Designing a minibinder against SepF

The target is the cell division protein SepF from Acidimicrobiales, or possibly one domain of it: MSNTVRTLPPESTGTVRPLQPAATAKPSTVTPKSFNDVQEMADRFKGKQPVIVNLQGVDAELSRRIIDFASGVCYGGAGQMERITHQVYLLTPSDVEVSDEDRRYLGD

The starting binder has 81 residues: MSDEELKEELFEAFSEFLDKFFAKFQKAQEEILEEKKKSGDDISEDEIEDAAADKAEDAFEENLDEFEKIIEKFEKKRKRS

The two are predicted to dock like this:
């Protein structure tokens, strides 16, 4: 290594290597039109996939049912439920992370 | 034993709970549809889904109380470590 090559990215630096792709999953979006569509949300959550529940344009009664069910799913599954923006919620299973890039894209 | 192993056991138990919940929801939809066919022709898909959702939510809440007892048992085991 007699030549100092400062243009190449550091090979296997700790900053790049700590990224855990297996523990980081991209959320999938469910836009429910009926309570039947909540089953898809639950199936994805059971598969350890984060779920975005988009309730924009959903009437208030159905939205309330879905939010109550989603909070129960997160409680029972030891996951997290967070409001990304008005009427949009992110459900994250236990031991799964949503990257800061994905969160910024969804919430900002 | 470990927090991670406990969380995984709880998650699998909850996954089975969700499977049972949706099986009951689907069965309720089928029963409501059969009942409406016998009594007349005033069935709409929205009405069937709403009635089935009501039945499934009641069952979900009742079973959630039982699942909370399972969580408490696992938490006691963890606190004694």
């Amino acid at each position: 290594m007699s030549n100092t090559v400062r243009t190449l990215p550091p090979e296997s630096t700790g900053t790049v290597r700590p990224l855990q792709p297996a523990a980081t999953a991209k959320p999938s979006t469910v836009t429910p039109k009926s309570f039947n569509d909540v089953q898809e949300m639950a199936d994805r959550f059971k598969g350890k996939q984060p779920v975005i529940v988009n309730l924009q344009g959903v009437d208030a009664e159905l939205s309330r049912r879905i939010i109550d069910f989603a909070s129960g799913v997160c409680y029972g599954g030891a996951g997290q439920m967070e409001r990304i923006t008005h009427q949009v919620y992110l459900l994250t299973p236990s031991d799964v992370e949503v990257s800061d890039e994905d969160r910024r894209y969804l919430g900002d | 034993m470990s927090d991670e192993e406990l969380k995984e056991e709880l998650f699998e138990a909850f996954s089975e709970f969700l499977d049972k919940f949706f099986a009951k929801f689907q069965k309720a939809q089928e029963e409501i549809l059969e009942e409406k066919k016998k009594s007349g022709d005033d069935i709409s898909e929205d009405e069937i889904e709403d009635a089935a959702a009501d039945k499934a939510e009641d069952a979900f809440e009742e079973n959630l109380d039982e699942f909370e007892k399972i969580i408490e048992k696992f938490e006691k085991k963890r606190k004694r470590s």

The target site is mostly helical. It includes hydrophobic side chains (F35, V38, F45, F69, V73, Y75), glycines that leave the backbone accessible (G72, G76, G77), and polar or charged residues such as S34, N36, K46, R65 and D68. All structures and binding effects described here are computed rather than measured.

Each trial makes substitutions in the baseline, the best design so far. The first baseline is the starting binder, which cannot be placed on the target with confidence.

1. Bearing the F11→D/D19→W substitutions, the binder is predicted to bind the target less strongly. Its helix 1 trades an aromatic ring for a carboxylate at one position and does the reverse at another. Neither design has a reliable placement, so contacts cannot explain the result. The baseline stays.

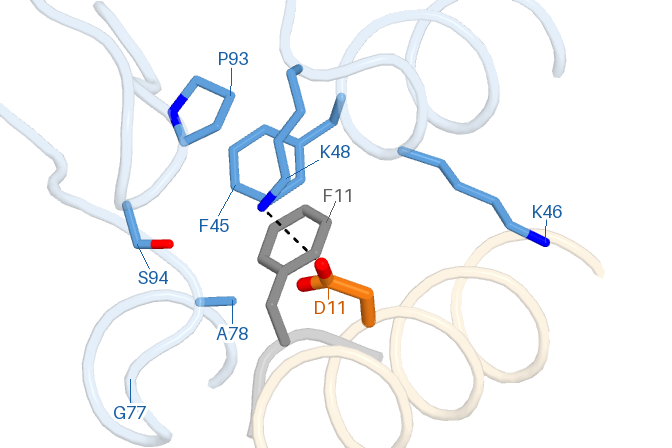
F11→D, with the old side chain in gray, the new one in orange, and target residues including F45, K46, K48 and G77 in blue. Only one of the repeated predictions is pictured each time, with dashes for its possible hydrogen bonds; some don't hold up in repeat predictions, and the text doesn't count them.

2. The S15→V/E49→Q variant is assessed next, and its computed binding is weaker than the baseline's. Binder helix 1 gains a branched hydrophobic side chain, and helix 2 loses a negative charge. The placement remains too uncertain to interpret, and both substitutions are dropped.

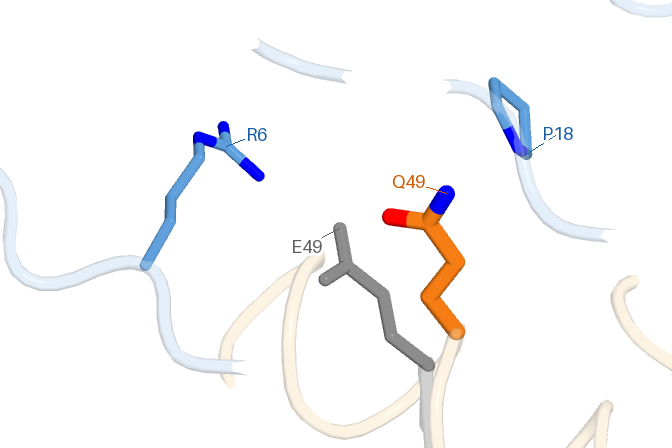
E49→Q beside target R6 and P18, with the old binder laid onto the new pose.

3. Our model estimates that K7→R/S15→G/F21→M/E68→V diminishes binding. Glycine and valine both tend to favor helices less than the residues they replace, which may contribute, but there are no dependable contacts to examine. The starting binder remains the baseline.

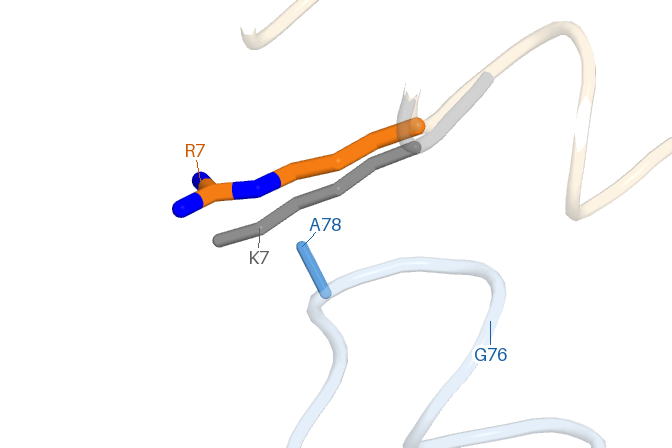
K7→R near target G76 and A78, with the old binder overlaid on the new pose.

4. D50→N/A53→Y appears, in the prediction, to improve binding to the target. The binder now takes up a definite position: Y53 on its helix 2 rests against target F35 and R65, while binder N50 just grazes that arginine. A tyrosine ring can cover both an aromatic neighbor and the long arginine side chain in a way alanine cannot. That plausibly helps, although the two substitutions are not separated. Both enter the baseline.

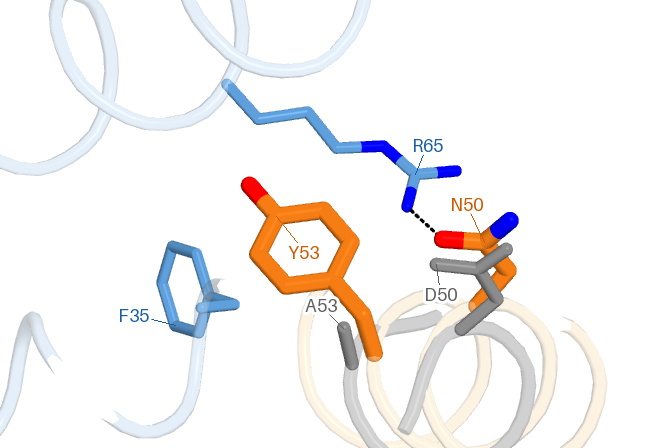
A53→Y and D50→N with target F35 and R65.

5. L10→H/F11→W/L18→I/E61→F seems to enhance predicted affinity greatly. Binder L10 only brushes target G76, whereas H10 hydrogen-bonds to its backbone and lies against target G77. Binder W11 keeps the phenylalanine's contacts with target F45, K46, K48 and G77 and adds a hydrogen bond to the K46 backbone, something an indole NH makes possible. Binder I18 retains target K46 but gives up V73. On helix 2, F61 meets target D68, where the like-charged glutamate has no lasting contact.

Elsewhere, binder E49 gains packing with target N36 and binder L64 with target G72, while binder S15 leaves target K46. The new backbone hydrogen bonds and broader packing may explain the gain, but no single substitution can take the credit. All four are carried forward.

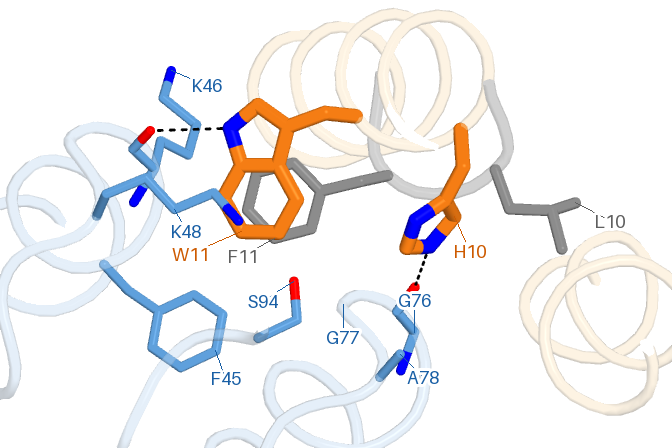
F11→W and L10→H among target residues including F45, K46, K48, G76 and G77.

6. With F60→L/F67→L, this binder is expected to grip the target worse. In the baseline, binder F60 covers target F69 and G72, and binder F67 lies on target G76. Neither leucine holds a contact, and binder F61 and L64 also lose their partners, target D68 and G72. Broad rings may suit this glycine-rich surface better than smaller, branched side chains. Both phenylalanines stay.

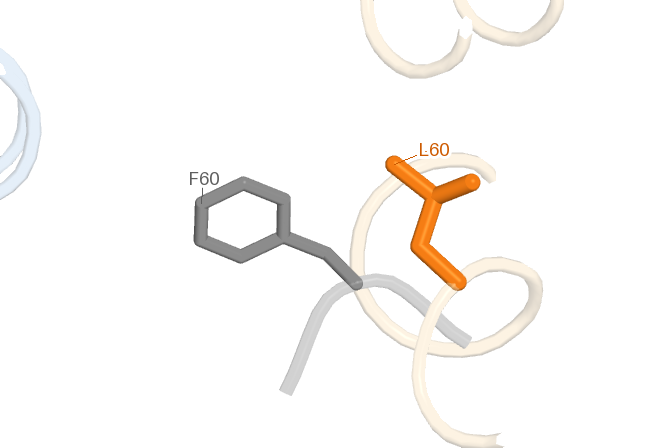
F60→L, with the old binder laid onto the new pose and no target residue near enough to draw.

7. Bearing L64→K/K77→R, the binder is predicted to bind less strongly. Binder L64 sits against target G72, but lysine makes no stable contact there, and binder position 77 has none before or after. Packing is also lost between binder F60 and target F69 and G72, and between binder E49 and target N36. A charged group is probably a poor fit over a glycine, which offers no countercharge. The baseline is unchanged.

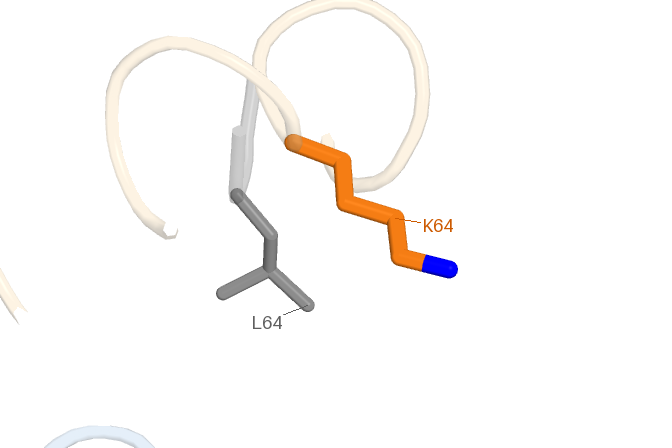
L64→K, with the old binder overlaid on the new pose and no target residue in drawing range.

8. For the D19→E/E68→I variant, modelled binding is weaker than that of the baseline. Binder E19 preserves the salt bridge to target K46 and sheds the aspartate's close approach to the like-charged target D43. Binder I68 packs against target Y75, which the glutamate only skims. Both changes look reasonable, so the contacts do not explain the loss. Neither is kept.

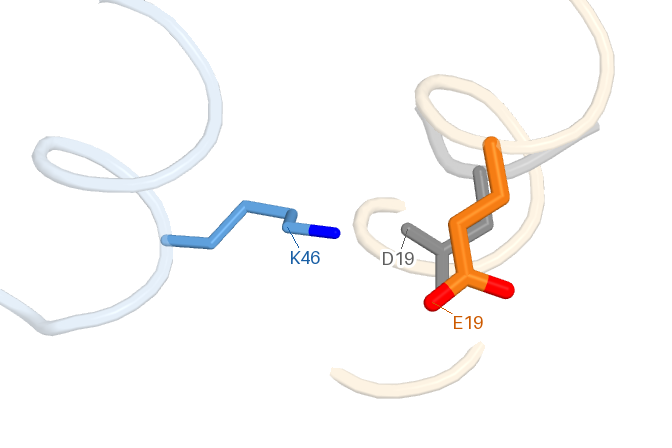
D19→E with target K46.

9. Our model estimates that E57→R boosts binding. Neither side chain at this helix 2 position makes a persistent target contact in this comparison. Elsewhere, binder Y53 gains packing with target F69, and binder F67 loses target G76. The charge reversal may suit a surface bearing target D68, though no direct contact establishes that here. R57 joins the baseline.

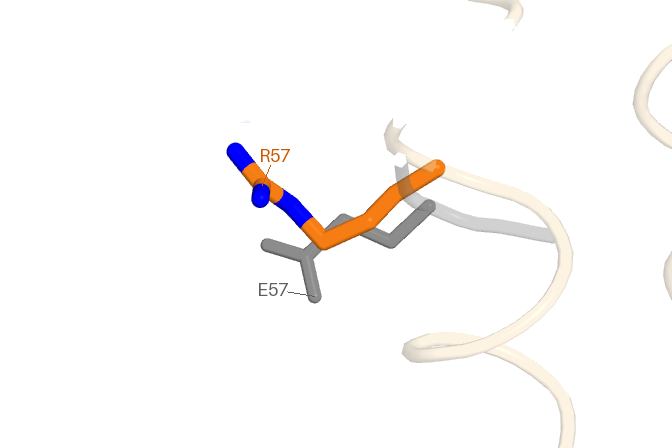
E57→R, with no target residue close enough to draw.

10. F21→H/F25→L appears to impair predicted binding severely. On binder helix 1, F21 spans target F35 and F69, and F25 lies against target F35 and N36. Histidine keeps only the F69 contact, while leucine scarcely reaches F35. Both substitutions thus withdraw cover from target F35, suggesting that this patch favors large nonpolar rings, although their separate costs are unknown. The baseline stays.

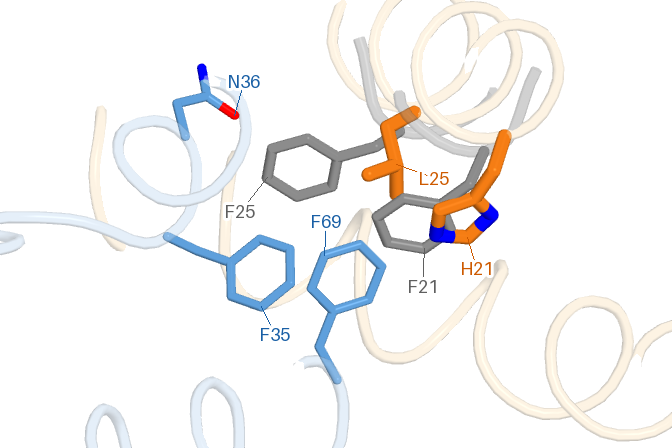
F21→H and F25→L with target F35, N36 and F69.

11. F61→M seems to diminish computed affinity sharply. Methionine does not maintain the ring's contact with target D68. Binder F60 also comes away from target F69 and G72, and binder Q29 loses a hydrogen bond to target N36. A new hydrogen bond from binder Y53 to target D68 and renewed packing of binder F67 on target G76 do not compensate. This lone substitution suggests that F61 helps seat its part of helix 2, and the phenylalanine is retained.

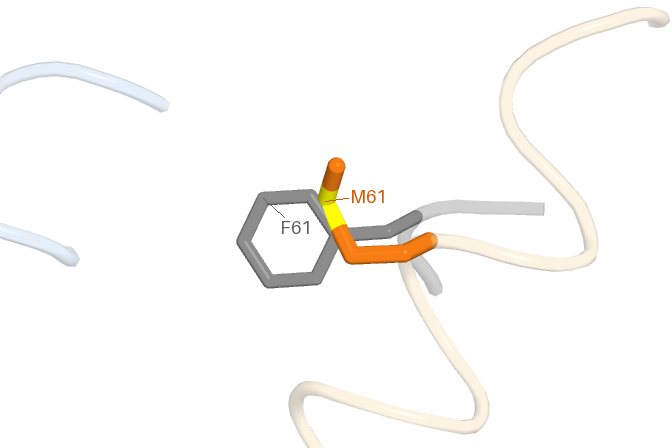
F61→M, with the old binder laid onto the new pose and no target residue near enough to show.

12. With E49→W/N50→W, this binder is predicted to grip the target far worse. In the baseline, binder E49 hydrogen-bonds to target N36 and the backbone of target F35, while binder N50 rests on target R65. With two tryptophans, the binder can no longer be placed reliably. Lost hydrogen bonds and excess bulk are both plausible causes. The pair is discarded.

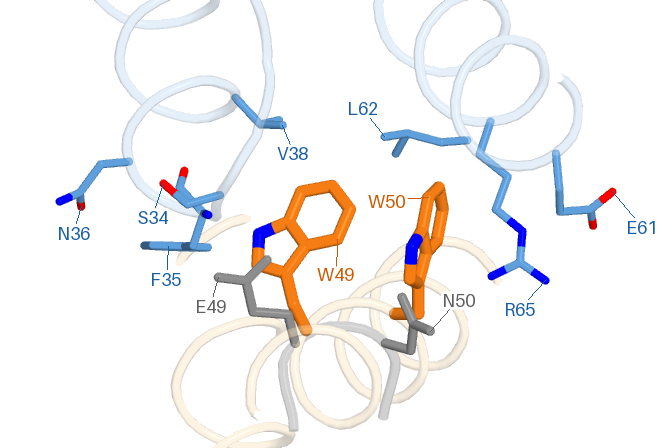
E49→W and N50→W with target residues including S34, F35, N36 and R65.

13. Bearing F61→Y/E68→W, the binder is expected to bind much less strongly. Binder W68 touches target Y75, as the baseline's glutamate does, but binder Y61 loses target D68. As in trial 11, binder F60 and Q29 lose their contacts while binder F67 regains target G76. The repeated pattern points toward position 61, where even an added hydroxyl may be unwelcome, though W68 could contribute. Neither substitution is kept.

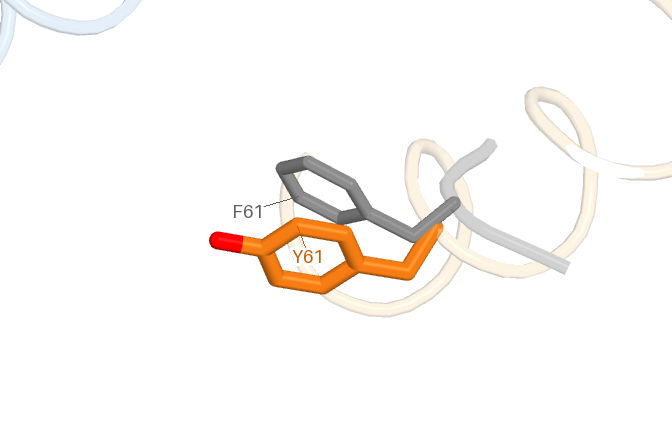
F61→Y, with the old binder overlaid on the new pose and no target residue close enough to appear.

14. The F22→W/E49→Q variant is assessed here, and its predicted binding is stronger than the baseline's. Binder W22 keeps target V38, Q39 and F69 and exchanges A42 for F35. Binder Q49 keeps the hydrogen bond to the backbone of target F35, now bonds to target S34 and the N36 backbone, and packs against N36. An amide can both donate and accept hydrogen bonds, which may suit this polar spot.

Binder Y53 also gains packing with target D68 and hydrogen bonds to D68 and the F69 backbone, while binder F25 loses target N36. Both substitutions are adopted. E49→Q is also part of the losing pair in trial 2, a reminder that a pair's result does not settle the value of either member.

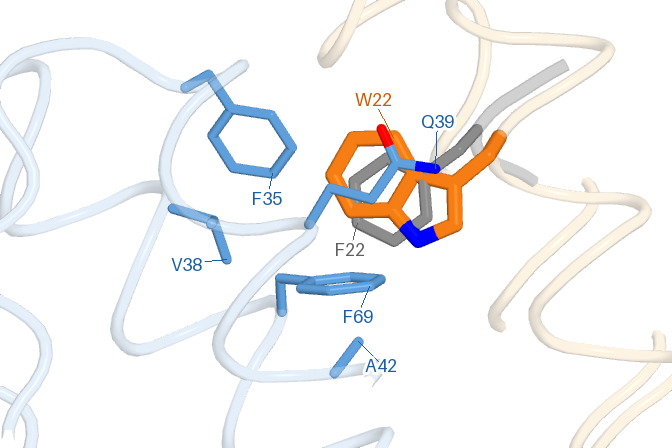
F22→W with target F35, V38, Q39, A42 and F69.

15. Our model estimates that W22→F/K77→E leaves binding about the same. Binder F22 returns to target A42 in place of F35, and binder Y53 loses its newly gained contacts. Binder position 77 still has no lasting partner. Either ring therefore seems acceptable at position 22, hinting that Q49 matters in trial 14, though K77→E clouds the comparison. The baseline keeps W22 and K77.

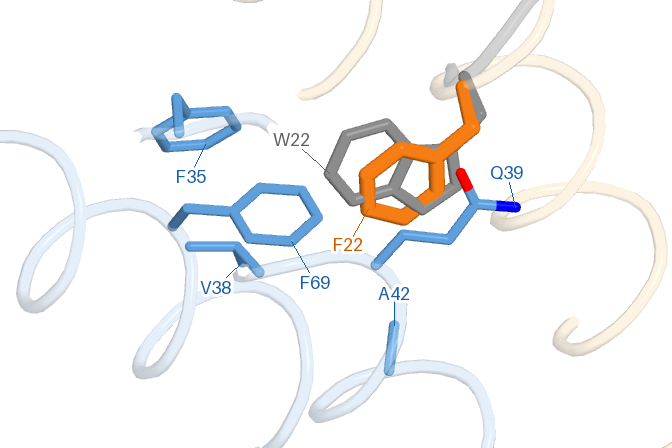
W22→F with target F35, V38, Q39, A42 and F69.

16. W22→K appears to impair modelled binding greatly. The binder's lysine forms a salt bridge with target D43 but abandons the packing against target F35, V38, Q39 and F69. A charge pair probably cannot repay the loss of a ring covering this largely hydrophobic patch. W22 stays.

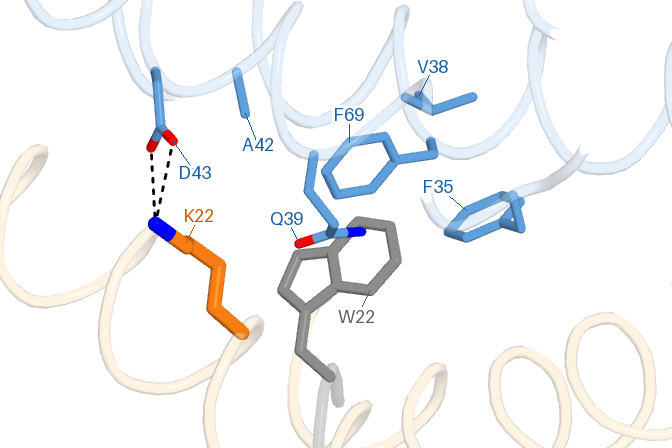
W22→K with target residues including F35, V38, Q39, D43 and F69.

17. E9→L/Q29→N seems to enhance predicted affinity. On binder helix 1, position 9 has no stable target contact in either form, and the shorter N29 loses the glutamine's hydrogen bond to target N36. Binder D65 gains a hydrogen bond to target Y75, while binder H10 and I71 lose packing with target G77 and G76, respectively. These contacts do not readily explain the gain, which may be indirect. Both substitutions are kept.

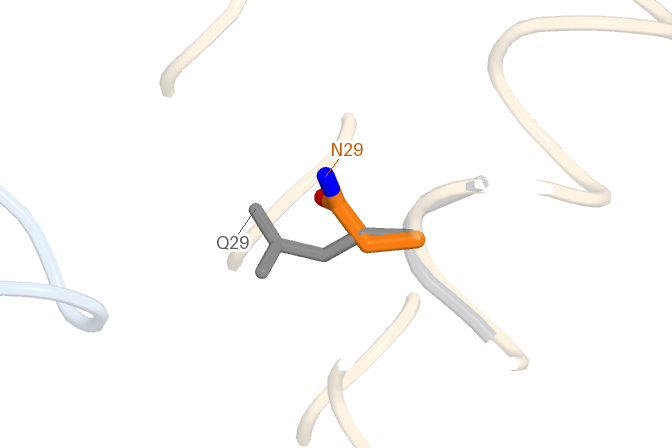
Q29→N, with the old binder laid onto the new pose and no target residue within drawing range.

The best design overall comes from trial 17 and carries E9→L/L10→H/F11→W/L18→I/F22→W/Q29→N/E49→Q/D50→N/A53→Y/E57→R/E61→F. Its interface is confidently modelled, and its predicted binding is far better than the starting binder's.

Its sequence is: MSDEELKELHWEAFSEFIDKFWAKFQKANEEILEEKKKSGDDISEDEIQNAAYDKARDAFFENLDEFEKIIEKFEKKRKRS

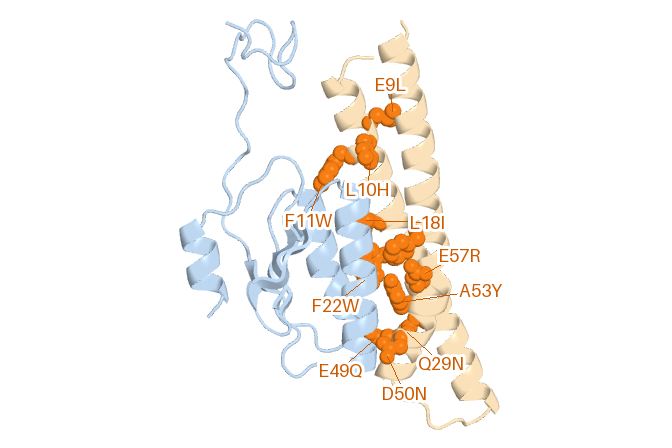
The final complex, with the target in pale blue, the binder in pale orange, and side chains that differ from the start as orange spheres.

Against this target, the predictions favor aromatic side chains on both binder helices. Binder F21, F25, Y53 and either tryptophan or phenylalanine at 22 cover the patch around target F35 and F69. Binder W11 and F14 meet target F45 and G77, while binder F60, F61 and the aliphatic L64 lie over target G72. Single substitutions give the clearest support for the rings at positions 22 and 61.

Around that packing, the predictions favor side chains that hydrogen-bond to the target's backbone, as binder H10, W11, Q49 and Y53 do. Complementary charges complete the final model: binder K7, D19, D54 and R57 pair with target D95, K46, R65 and D68, respectively, although only R57 is tested alone.

The predictions disfavor lysine at binder position 22 and methionine at 61. On the less direct evidence of paired substitutions, they also argue against tyrosine at 61, lysine at 64, tryptophans at 49 and 50, and smaller replacements for the phenylalanines at 21, 25 and 60.